User: What surface of the spliceosomal protein DIB1 from Microsporidia does this nanobody cover?

Target: MINTLESLDAVNGAVGGTSCKLVVVRFGDRGDPLCIHMDGLLERICLALSNYVEIYVCERSSVRELVDPMGLDSPVNIMCFFNRRHIKIDCSSGDNDKINFFIENEEMLIELFTLAYKAGVKGKGIVRSPFKLRELQGEI

Starting nanobody: QVQLVESGGGLVQPGGRLRLSCAASGFSFYFTGMQWYRQSPGTERELVAAISAIDGKTDYGDSVKGRFTISRDNAKTTVYLEMNSLKPEDTATYYCSAEDGGKQYWGRGTQVTVSS

This is the structural model for those sequences.
Amino acid sequence: MINTLESLDAVNGAVGGTSCKLVVVRFGDRGDPLCIHMDGLLERICLALSNYVEIYVCERSSVRELVDPMGLDSPVNIMCFFNRRHIKIDCSSGDNDKINFFIENEEMLIELFTLAYKAGVKGKGIVRSPFKLRELQGEI
Amino acid sequence: QVQLVESGGGLVQPGGRLRLSCAASGFSFYFTGMQWYRQSPGTERELVAAISAIDGKTDYGDSVKGRFTISRDNAKTTVYLEMNSLKPEDTATYYCSAEDGGKQYWGRGTQVTVSS
Repeated sequence: MINTLESLDAVNGAVGGTSCKLVVVRFGDRGDPLCIHMDGLLERICLALSNYVEIYVCERSSVRELVDPMGLDSPVNIMCFFNRRHIKIDCSSGDNDKINFFIENEEMLIELFTLAYKAGVKGKGIVRSPFKLRELQGEI
Repeated sequence: QVQLVESGGGLVQPGGRLRLSCAASGFSFYFTGMQWYRQSPGTERELVAAISAIDGKTDYGDSVKGRFTISRDNAKTTVYLEMNSLKPEDTATYYCSAEDGGKQYWGRGTQVTVSS
């Protein structure tokens, strides 16, 4: 089961208290169909990644003070952190701070999180997606 | 674009105090660590103080420990440097800095002069 972060303090605790693993947080609303579907994908991959990735979900309403500053307006917003550093992911979406669009392909999600982890281990703050945006969005 | 704008520098007598401010924009301030550096003519920039994102852990250069305090206000996206017991050796241009996406960004700097 993926753990839920229920406050800003919980987000701070997960991001600040986790070492040697990538911290992934999905911000959104549990009732949104896209979040339900995205969480299902995240649940299916979290065990395979558990040695180097910790995946959390967070209700947007639990962290209202972050919503505007971090641009958490999409149905799904996924951010990655390593060693308290925000890891950017360049998917050519125009927003490297987060994945704010739906990704259906489990293998692509695994690869993106793995690359973000490796970037974090090397002390890098950004990773470039090896996939084109249209591939990530399922538009071959 | 990342922007870092320092203010609060000036001329002060030895033993005096100053408070520097750095207004930040163009990046995820809440999740970004912030630093102050300084540089005198003919020297390399040196770290003065750093404050981590999230847990707010601070670190200081040996020459300023106990005299300078770094802090941050996440609501105002501003980082501060409170400088007490200022010495002539503290005379320098002070720069606000942030690392975002693996790249170091710098402000234009603010001059601090400690002189009798």

Reply: The site spans helices (including L8, N12, V15, L66 and M70), strands (M79, F81, K88, I126) and loops (including R84, R85, D97 and G125), mixing hydrophobic and charged groups. All structures and binding effects here come from computation, not measurement. Numbering runs sequentially along each chain, not by an antibody scheme.

User: Does E99A, in the nanobody's CDR3, enhance affinity?

Reply: The starting design has no reliable placement on the target, so E99 has no known partners. No, predicted affinity is diminished. The mutant is also unplaced, leaving the cost of removing this acid unexplained.

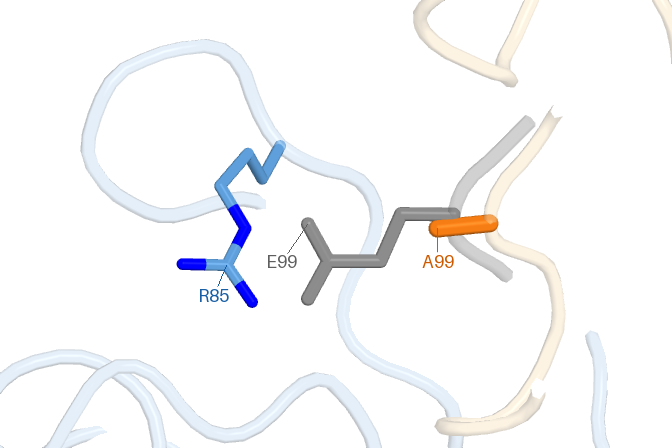
Nanobody mutation E99A with target R85, showing the old side chain in gray, the new in orange and target residues in blue. Throughout, dashed lines are the polar contacts of just the one model drawn; a bond that most other predictions lack is treated as absent in the text.

User: Do D55G in CDR2 and G101N in CDR3 make it stick better?

Reply: Neither original residue has dependable contacts. No, predicted binding gets worse. The pose stays uncertain, and neither mutation can be blamed alone.

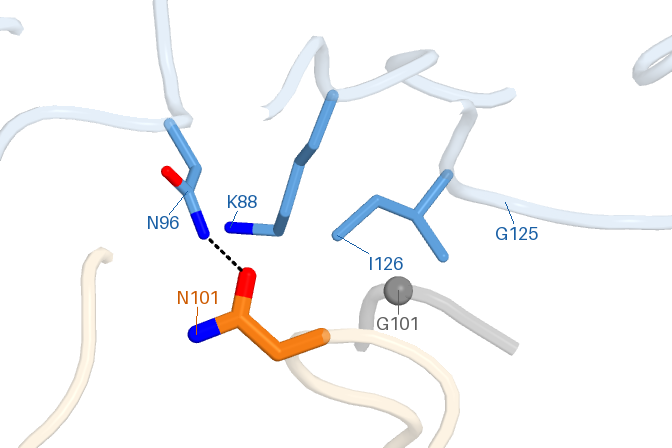
G101N with target K88, N96, G125 and I126.

User: Would D100E in CDR3 hurt?

Reply: D100's partners are unknown here. Yes, it is predicted to hurt. Glutamate keeps the charge but reaches farther, so length may matter, though no trustworthy pose shows why.

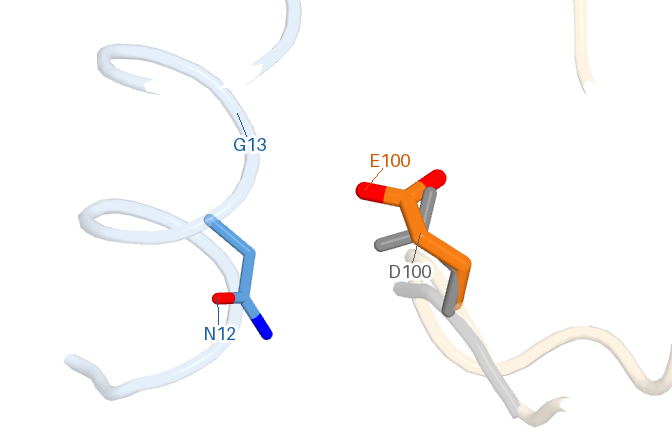
D100E with target N12 and G13, the old binder overlaid on the new pose.

User: Is the CDR2 mutant with A53G and K57I a stronger binder?

Reply: Neither A53 nor K57 can be located against the target. No, it is predicted to bind about as well. Its placement remains unresolved, and the starting design is still the running best.

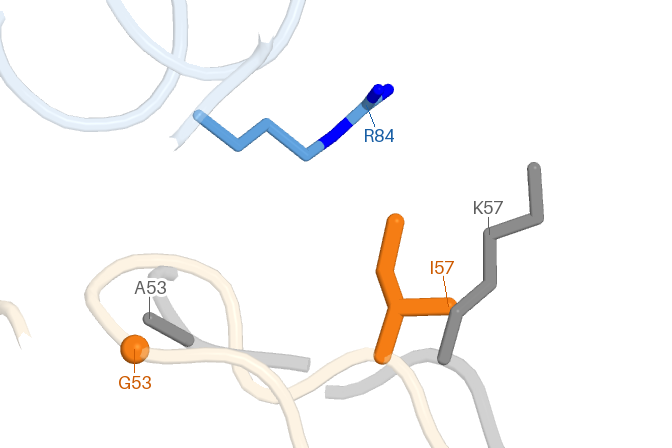
K57I and A53G with target R84.

User: Does S28D in CDR1 enhance affinity?

Reply: S28 has no established contacts. No, computed affinity is diminished. The mutation adds negative charge, but without a credible pose the cause is unclear.

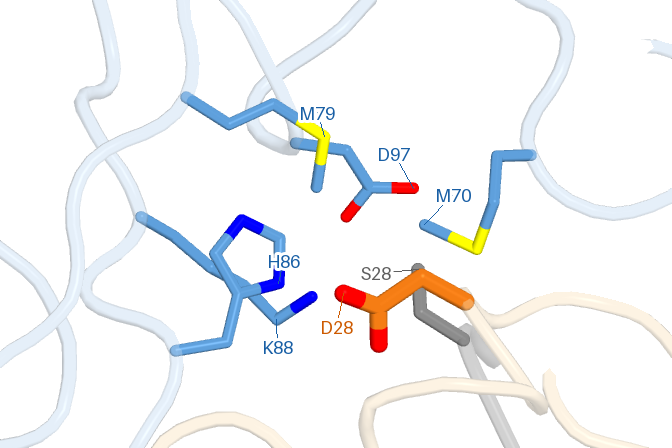
S28D with target M70, M79, H86, K88 and D97.

User: Does F31G in CDR1 improve binding?

Reply: What F31 touches is uncertain here. No, modelled binding worsens. No settled pose emerges, though glycine removes an aromatic ring and loosens the backbone, and either could matter.

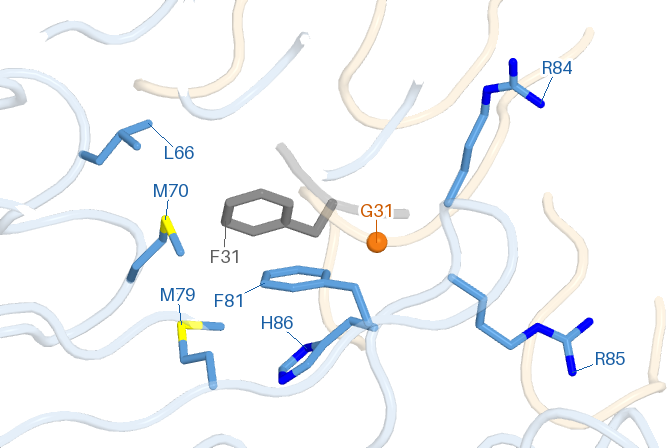
F31G with target L66, M70, M79, F81 and R84 to H86.

User: Would Y30L in CDR1 together with G102Y in CDR3 hurt?

Reply: Neither Y30 nor G102 has a reliable partner. Yes, the pair is predicted to hurt. The mutant is unplaced too, and the two effects cannot be separated.

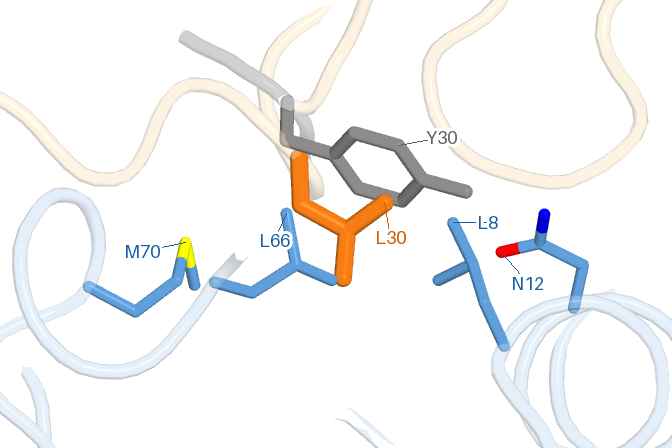
Y30L with target L8, N12, L66 and M70.

User: Is the G101H mutant a stronger binder?

Reply: G101's position on the target is undefined. No, it is a weaker binder in the prediction. The loop may need glycine's small size or flexibility, but there are no firm contacts to confirm that.

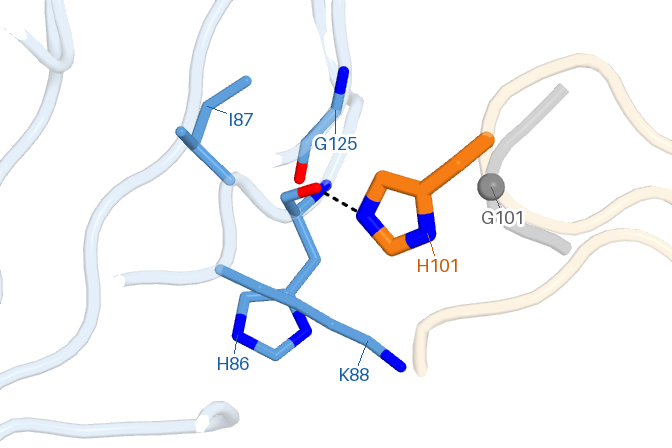
G101H with target H86, I87, K88 and G125, the old binder overlaid on the new pose.

User: Does A53G combined with I54P in CDR2 enhance affinity?

Reply: Neither old residue has assignable contacts. Yes, predicted affinity is enhanced, and both mutations enter the running best. A credible pose appears: P54 rests against target V15 and R84, and its backbone hydrogen-bonds to N12, while G53 makes no consistent contact. Proline may hold the loop in a suitable shape. A53G made little difference alongside K57I, which points toward the proline, but I54P is never tested alone.

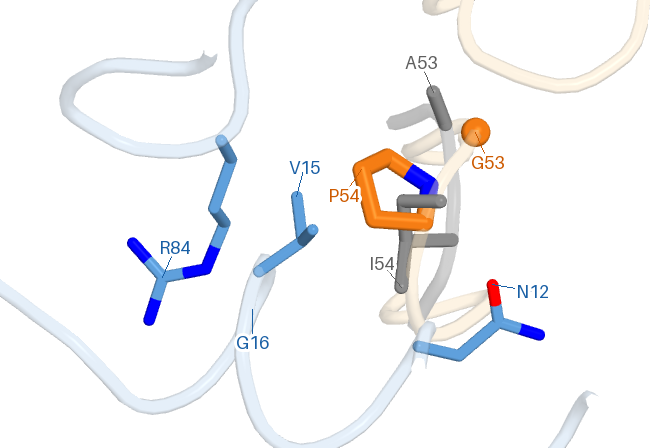
I54P and A53G with target N12, V15, G16 and R84.

User: Does D100T make this running best stick better?

Reply: D100 now forms a salt bridge with target K88. No, predicted binding becomes far worse, and the pose is no longer dependable. Threonine is neutral and branched, so it probably sacrifices both the charge pairing and the local fit.

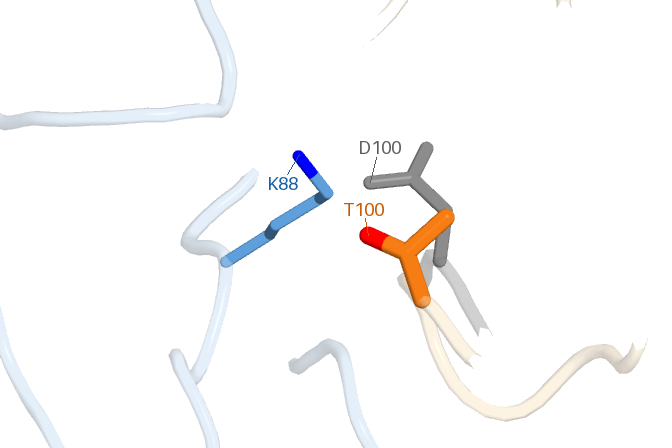
D100T with target K88, the mutant overlaid on the earlier design's pose.

User: Would G101D hurt?

Reply: G101 only brushes target K88, G125 and I126. Yes, it is predicted to hurt, and the placement turns uncertain. An acid beside K88 might look attractive, but as with histidine, the loop may not accommodate a side chain here.

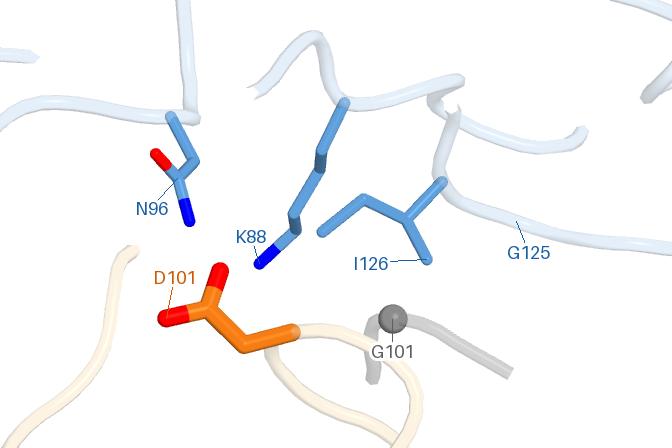
G101D with target K88, N96, G125 and I126.

User: Is the S28K mutant a stronger binder?

Reply: S28 lies against target M70 and hydrogen-bonds to D97. Yes, it is predicted to be stronger, and K28 is carried forward. Lysine contacts both M70 and D97, without that hydrogen bond. Its long chain may suit methionine while its positive charge complements the nearby acid, although no salt bridge is modelled. That would also fit the earlier loss with S28D.

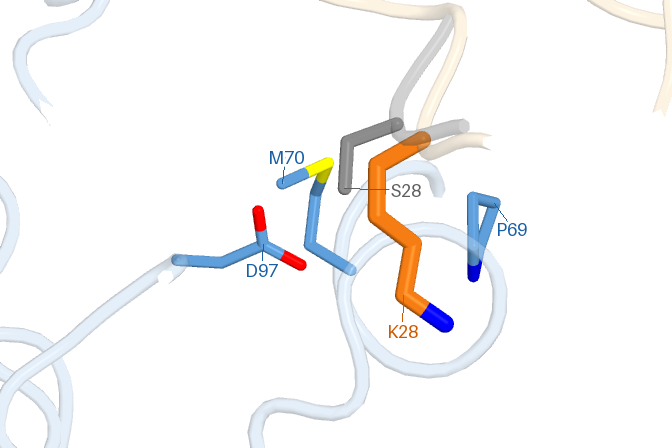
S28K with target P69, M70 and D97.

User: Does G102I enhance affinity over the running best?

Reply: G102 just grazes target G125. Yes, computed affinity is enhanced, so I102 is kept. Isoleucine settles against G125 and I126, and nanobody G101 gains a backbone-to-backbone hydrogen bond with G125, while D100 loses its salt bridge to K88. The added hydrophobic contact and backbone pairing seem to outweigh that loss. Tyrosine here came only with Y30L, so its own effect is unknown.

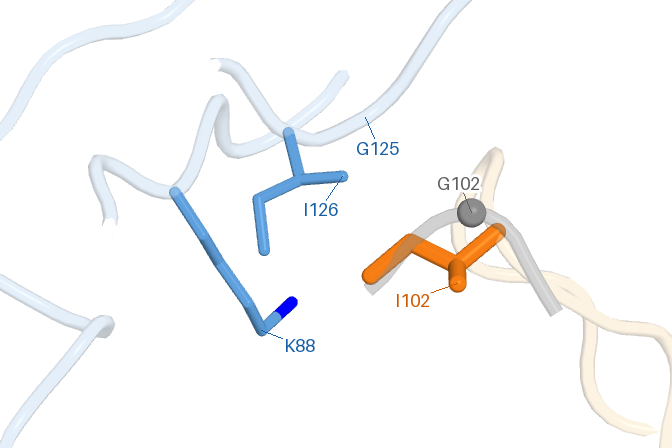
G102I with target K88, G125 and I126.

User: Does D100N improve binding?

Reply: D100 now hydrogen-bonds to target R85 through the backbone. No, predicted binding is far worse, with no reliable pose. A backbone bond alone does not explain this, since asparagine could keep it. With glutamate and threonine also scoring poorly, aspartate's charge and short reach may both be needed near this basic patch.

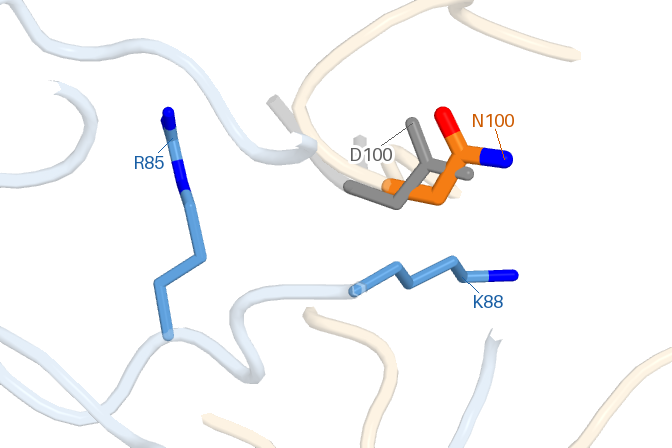
D100N with target R85 and K88.

User: Would D55K hurt?

Reply: D55 sits against target G16 and R84 and forms a salt bridge with R84. Yes, it is predicted to hurt badly. K55 touches N12 instead, and nanobody S52 meets R84. P54 now leans on N12 but loses its hydrogen bond there and its contacts with V15 and R84. Reversing the charge beside an arginine probably displaces the loop.

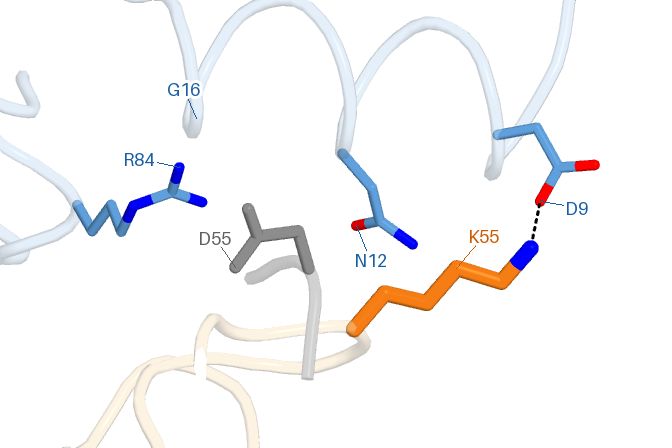
D55K with target D9, N12, G16 and R84.

User: Is the G101P mutant a stronger binder?

Reply: G101 has its backbone hydrogen bond with target G125. No, it is predicted to be far weaker. P101 presses against K88, G125 and I126, but that bond is gone and I102 loses contact with G125. Proline lacks an amide hydrogen and restricts the backbone. Every replacement here fares worse, suggesting a need for glycine's size or flexibility.

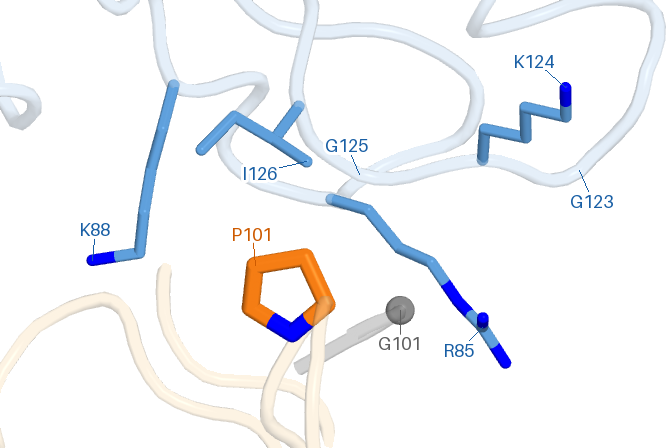
G101P with target R85, K88 and G123 to I126.

User: Does Y30R enhance affinity?

Reply: Y30 nestles against target L8 and L66 and hydrogen-bonds to N12. No, predicted affinity is greatly diminished, and the mutant cannot be placed with confidence. Arginine can make hydrogen bonds, but a charged, flexible chain is probably a poor substitute for a ring against two leucines.

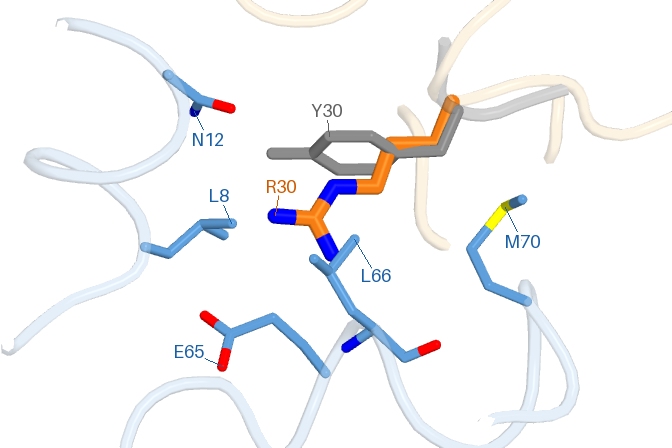
Y30R with target L8, N12, E65, L66 and M70, the mutant overlaid on the earlier design's pose.

User: Which design is best overall?

Reply: The one carrying S28K, A53G, I54P and G102I. It is predicted to bind far better than the start, with moderate confidence in its interface.

Final nanobody: QVQLVESGGGLVQPGGRLRLSCAASGFKFYFTGMQWYRQSPGTERELVAAISGPDGKTDYGDSVKGRFTISRDNAKTTVYLEMNSLKPEDTATYYCSAEDGIKQYWGRGTQVTVSS

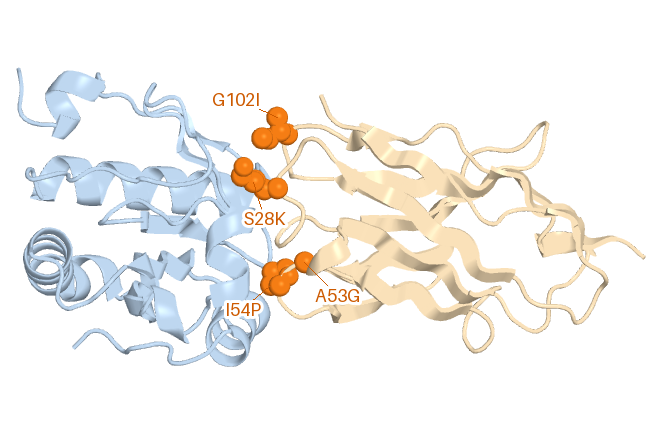
The whole final complex, with the target pale blue, the nanobody pale orange and side chains that differ from the start as orange spheres.

User: What does this target want from a binder?

Reply: The predictions favor aromatic CDR1 residues on the hydrophobic patch: Y30 against target L8 and L66, with a hydrogen bond to N12, and F31 against L66, M70, M79 and F81. Beside them, the long, basic K28 suits target M70 and D97.

They also favor acids facing the target's arginines. Nanobody D55 forms a salt bridge with R84 and E99 forms one with R85, which may explain the loss with E99A. Position 100 prefers aspartate even over its closest relatives.

Loop shape appears to matter too. The nanobody's G53 and P54 together suit the surface at target N12 and V15, G101 pairs its backbone with target G125, and hydrophobic I102 covers G125 and I126.

The changes to avoid, by these predictions, are removing or reversing those acidic charges, putting an acid at 28, losing the rings at 30 or 31, and replacing the glycine at 101.